Q: What is the target?

A: A TusA-family sulfurtransferase from Bacillota. Every structure and outcome here is a model's prediction, not an experimental finding.

Q: The target sequence is MMIEIDCLGEMCPIPLLKAKEAFKTIQSGETVKIITDHSCVHQNILDHFNRSKISIEDDEVINGVWEIIITKL

The starting 91-residue minibinder is SPPSPEARLNMYALRILSIIDRADNGELNGEFSREDAEREVREYAEALARVARENPSLRRTAIEILRLYIRLAEGDPEFARILREVLRRLQ

Modelled complex:
């Protein structure tokens, strides 16, 4: 399962909070994808998730828009 | 120069998150008790609401943050109650 969260235009830390909420609902091996135009979101996730429990991928899909994929390990 | 209202809102929100996470991880103890956590959640939630009252363009963002935290804290009735009280006064 992948939960996709459209966070375009949302200031920090709202994308982080939505990611944490969605992350509670997924199982091991499943993903949360965040679409954001705020560069702070990647570091927010690194700082506020248990890094031993996740894998994170980050792709700037167009200038100033990132897709961040968090996998529950 | 003092941090922007947006930066203050973000900082207060992240402080609340840290406390909720500590409670969820069983990290409340004699050095940082349940009562300490509840007091600080209220303090930071009220600070966040004050930023919103002083800066109307951030009011909707602050309301959304509080609603997200109420959902994130739904397994903790006292945190949820504190957050709902602050949200009610802001709305």
């Amino acid at each position: 399962m992948m939960i996709e969260i459209d966070c375009l235009g949302e200031m920090c830390p709202i994308p982080l909070l939505k990611a944490k909420e969605a992350f509670k609902t997924i199982q091991s091996g499943e993903t949360v994808k965040i679409i954001t135009d705020h560069s702070c979101v990647h570091q927010n996730i690194l700082d506020h998730f248990n890094r031993s429990k996740i894998s994170i991928e980050d792709d700037e899909v167009i200038n100033g828009v990132w897709e961040i994929i968090i996998t529950k390990l | 120069s003092p941090p922007s209202p947006e930066a203050r809102l973000n900082m207060y929100a992240l402080r609340i998150l840290s406390i909720i996470d500590r409670a969820d991880n069983g990290e409340l103890n004699g050095e940082f008790s349940r009562e300490d956590a509840e007091r600080e959640v209220r303090e930071y939630a009220e600070a966040l609401a004050r930023v919103a009252r002083e800066n109307p363009s951030l009011r909707r963002t602050a309301i959304e943050i509080l609603r997200l935290y109420i959902r994130l804290a739904e397994g903790d009735p006292e945190f949820a109650r504190i957050l709902r009280e602050v949200l009610r006064r802001l709305q």

Where do they meet?

A: Binder helices 1 and 3 cover the target's loop residues E10 to P13 and a helical surface running from I14 to K24, with target H48 alongside.

Q: The first trial is T61D/A80V. How does it fare?

A: It ranks higher than the start and becomes the current lead. On helix 3, D61 keeps threonine's contact with target M11 and adds I14, while binder L9 takes over from L58 against M11. Position 80, on helix 4, has no steady target contact, but either substitution could be responsible.

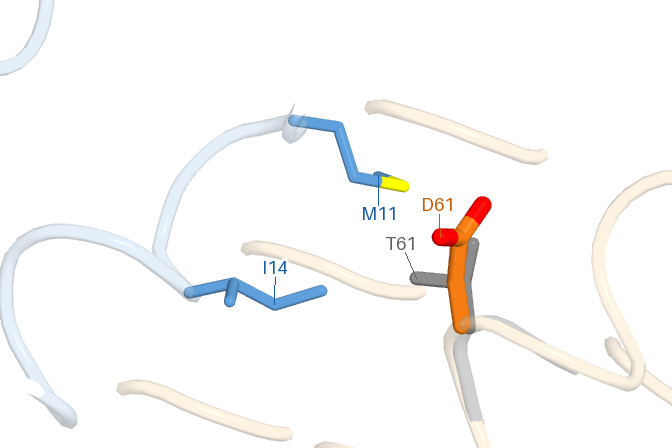
T61D beside target M11 and I14, with the old side chain gray, the new orange and target residues blue. In every panel, a dashed line is a polar contact in that particular model; the text follows the consensus of the predictions, so the two can differ.

Q: What about L9R/R71N?

A: It scores far below the current lead. Arginine at helix 1 position 9 only grazes target M11, where leucine packs. N71, on helix 3, replaces a salt bridge to target E21 with a hydrogen bond. Binder N10 and D61 also lose loop contacts, so the cause may be spread out.

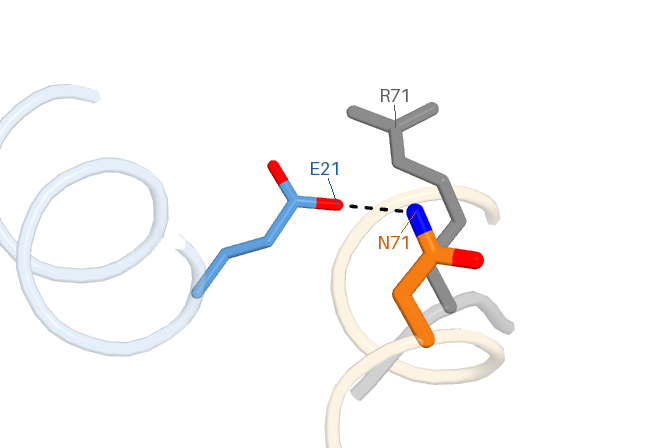
R71N with target E21.

Q: And L9V/L14N?

A: This pair is predicted to weaken binding greatly. V9 still meets target M11, but N14, on helix 1, keeps only H48 of leucine's two target partners. A small polar amide probably covers the nonpolar ring of target P13 poorly.

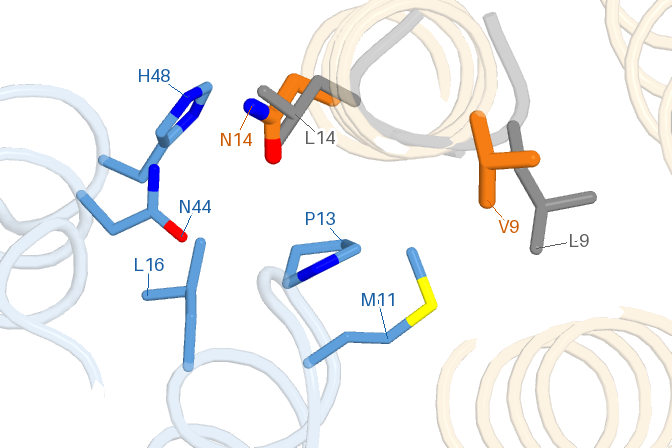
L14N and L9V with target M11, P13 and H48.

Q: What does D21Y/L58Y do?

A: It ranks lower. Y58 gains packing on target M11, but Y21, on helix 1, merely rests against target K20, where aspartate forms a salt bridge. Binder L17 and I65 each lose a contact too. The added packing apparently cannot cover these losses.

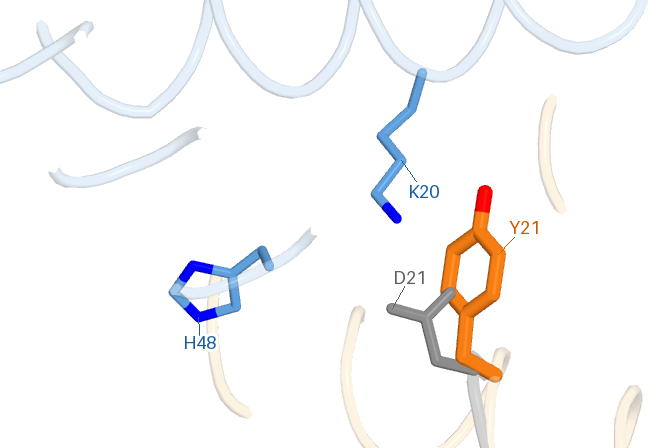
D21Y with target K20 and H48.

Q: And D21M/L58A?

A: A much weaker binder is expected. Neutral M21 gives up the salt bridge and hardly reaches target K20, while A58 loses leucine's marginal contact with target M11. The missing charge pair is a plausible cause, though it is not isolated.

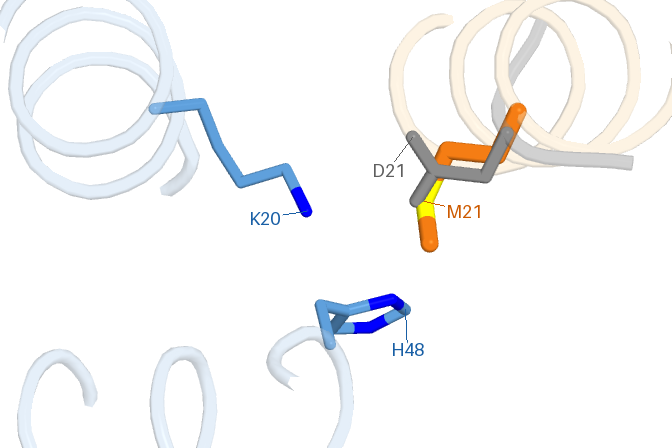
D21M with target K20 and H48.

Q: How does L9P/E64K compare?

A: It ranks far lower. On helix 3, K64 turns a like-charge encounter with target E10 into a salt bridge, but forfeits glutamate's bridge to target K18. P9 and binder E6 both lose target M11. Proline lacks a backbone NH and may distort helix 1, masking any benefit of the charge reversal.

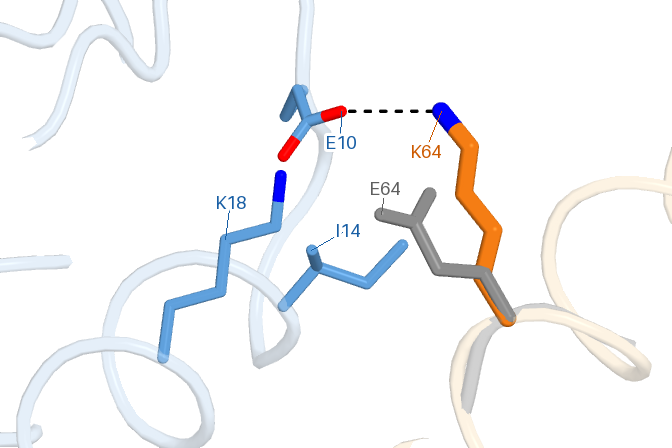
E64K with target E10, I14 and K18.

Q: What happens with L68Q/L72V?

A: The design scores far below the current lead, and its placement on the target becomes too uncertain to describe. These helix 3 leucines normally cover target L17, K18, K20 and E21. Making one polar and shortening the other probably undermines that hydrophobic patch.

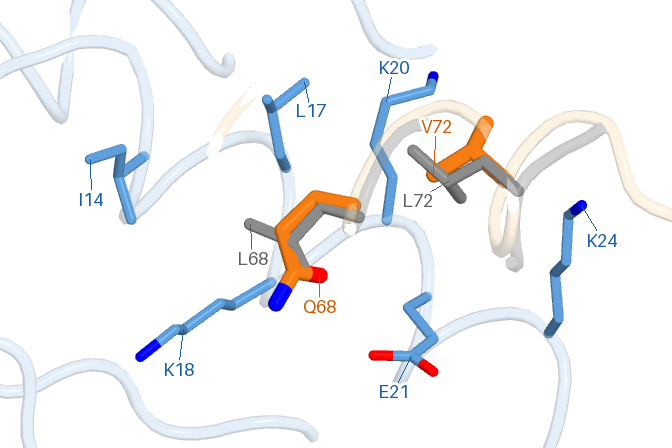
L72V and L68Q with target L17, K18, K20 and E21.

Q: And D61Y/L72F?

A: Predicted binding weakens sharply. Y61 touches the same target residues as aspartate, though binder L9 loses target M11 as L58 regains it. F72 keeps target L17 and K20 but loses E21 and a backbone hydrogen bond to K24. Either ring may be too bulky.

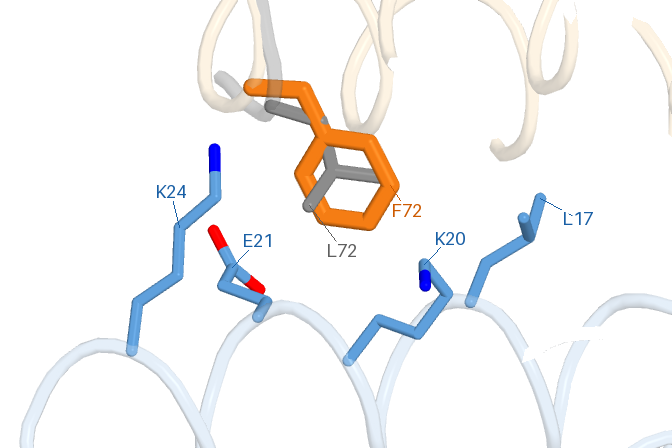
L72F with target L17, K20, E21 and K24.

Q: What about N10E/A47G?

A: It scores above the current lead and replaces it. On helix 1, the binder's new E10 retains packing on target C12 and P13 and adds a hydrogen bond to target N44, plausibly through its longer reach. Position 47, on helix 2, makes no steady target contact, though an indirect contribution remains possible.

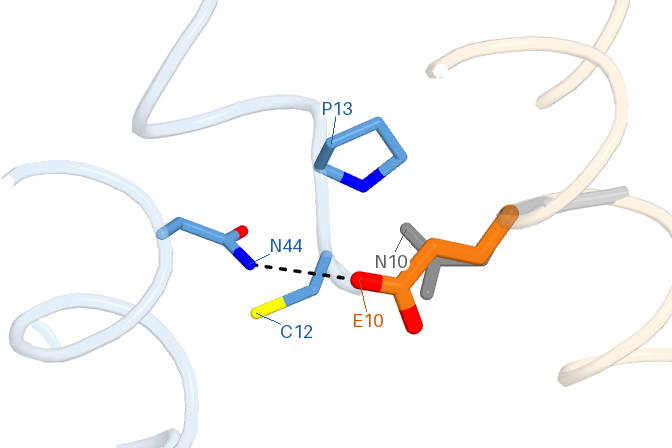
N10E with target C12, P13 and N44.

Q: How does L14I/D21R do?

A: It ranks much lower. I14 preserves leucine's contacts with target P13 and H48. R21 loses the bridge to target K20 and only brushes target D47 and H48. Putting a positive charge where the lysine's acidic partner sits is the likelier problem.

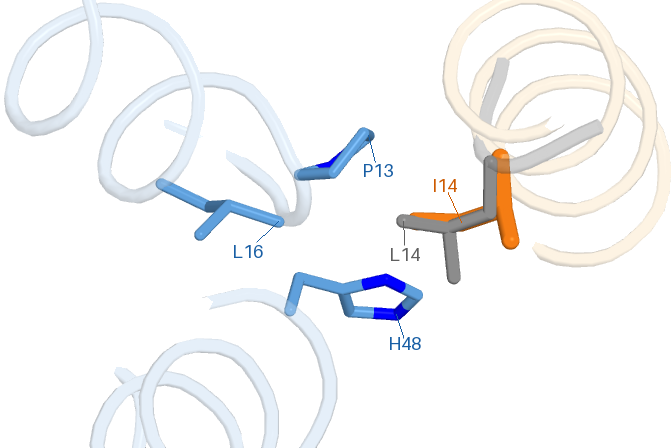
L14I with target P13, L16 and H48.

Q: And E35G/Y69L?

A: The pair is predicted to strengthen binding and is carried forward as the current lead. On helix 3, L69 packs against target L17 as tyrosine does, and helix 2 position 35 stays clear of the target. Binder L72 even loses its backbone hydrogen bond to target K24, so the contacts leave this gain unexplained.

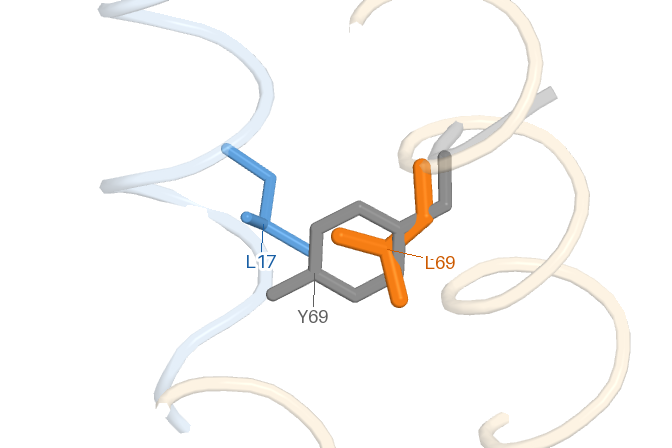
Y69L with target L17.

Q: What does R34Q/D61S do?

A: It ranks about level, so the current lead stays. S61 touches target M11 just as aspartate does, and position 34, on helix 2, has no steady target contact. A negative charge at 61 therefore seems unnecessary.

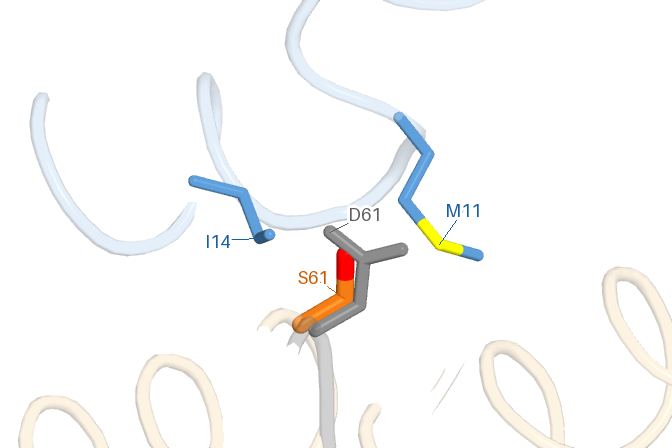
D61S with target M11 and I14.

Q: And L9M/R71F?

A: Predicted binding is essentially unchanged, and neither substitution is kept. M9 preserves hydrophobic contact with target M11. F71 gives up the salt bridge but lies against target E21 and K24. Packing along their carbon chains may compensate, which suggests that this bridge is replaceable.

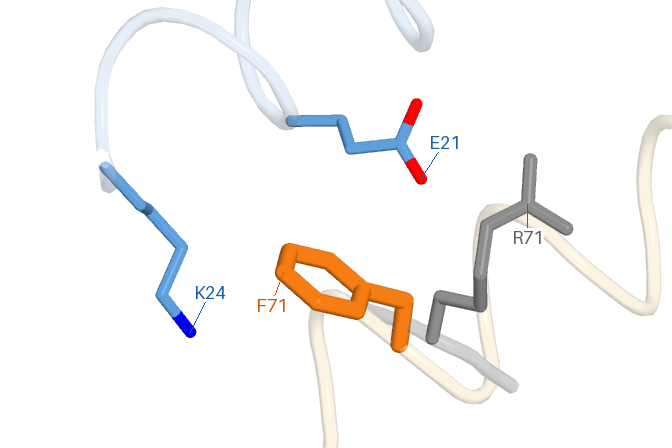
R71F with target E21 and K24.

Q: How about L14F/L68F?

A: It is expected to be a weaker binder. F14 adds target L16 and N44, and F68 adds target E21. However, binder L17 loses target L16 and L17, and binder L69 also loses target L17. The larger rings may gain their contacts by displacing neighbours.

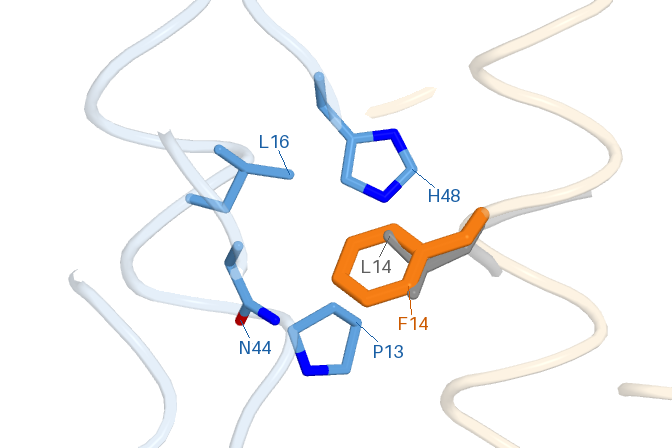
L14F with target P13, L16, N44 and H48.

Q: What about E10D/E74S?

A: It scores about the same and is not adopted. The shorter binder D10 keeps target C12 and P13 but loses the hydrogen bond to N44. S74, on helix 3, drops the current lead's salt bridge to target K24. Neither link appears essential, which cautions against crediting the earlier gain to that hydrogen bond alone.

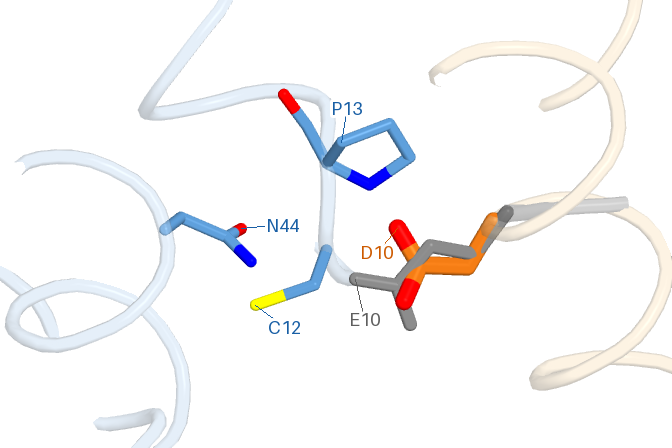
E10D with target C12, P13 and N44.

Q: And L14Y/L72R?

A: It ranks far below the current lead. Y14 adds target L16 and a hydrogen bond to target N44, while binder E10 loses its own bond there. R72 abandons target L17 and E21 and scarcely meets K20. A charged side chain probably suits this hydrophobic spot poorly, although tyrosine's bulk may contribute.

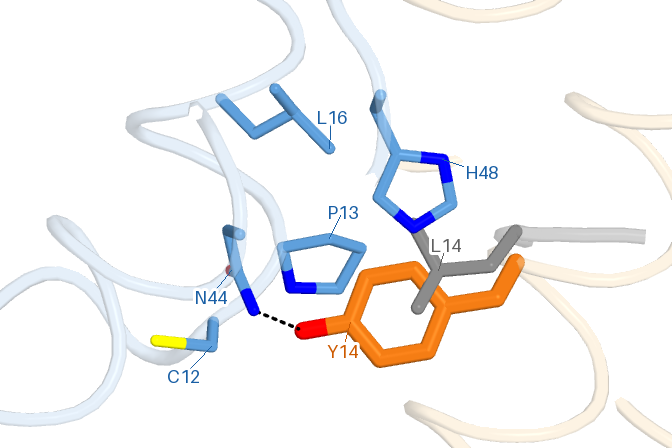
L14Y with target P13, L16, N44 and H48.

Q: Which design is best overall?

A: The one carrying T61D/A80V, N10E/A47G and E35G/Y69L. It ranks far higher than the start, with a confidently predicted interface.

Its sequence is SPPSPEARLEMYALRILSIIDRADNGELNGEFSRGDAEREVREYAEGLARVARENPSLRRDAIEILRLLIRLAEGDPEFVRILREVLRRLQ

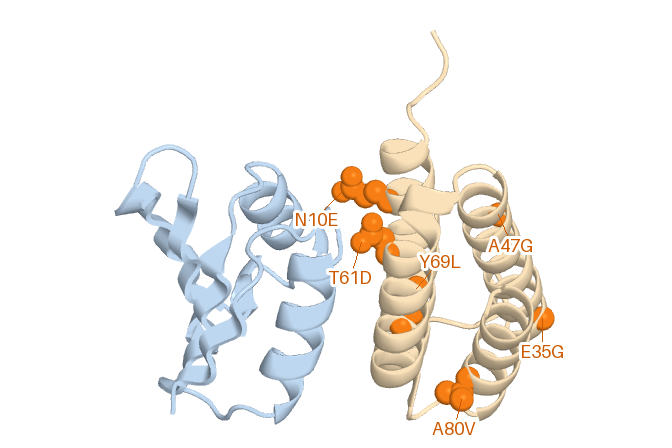
The final complex, with the target pale blue, the binder pale orange and side chains that differ from the start as orange spheres.

Q: What does this target want from a binder?

A: The predictions favor an aliphatic centre: binder L14 against target P13 and H48, and binder L17, I65, L68, L69 and L72 around target L17. At the target's loop, they favor leucine or methionine at binder position 9, aspartate or serine at 61, and glutamate or aspartate at 10. Around the edge, the best design pairs binder D21 with target K20 and binder E64 with target K18, while the salt bridges from binder 71 and 74 look dispensable.

The predictions argue against proline or arginine at binder position 9, losing the acid at 21, and putting aromatic or polar side chains at 14, 68 or 72. Since substitutions come in pairs throughout, each single-position preference remains an inference.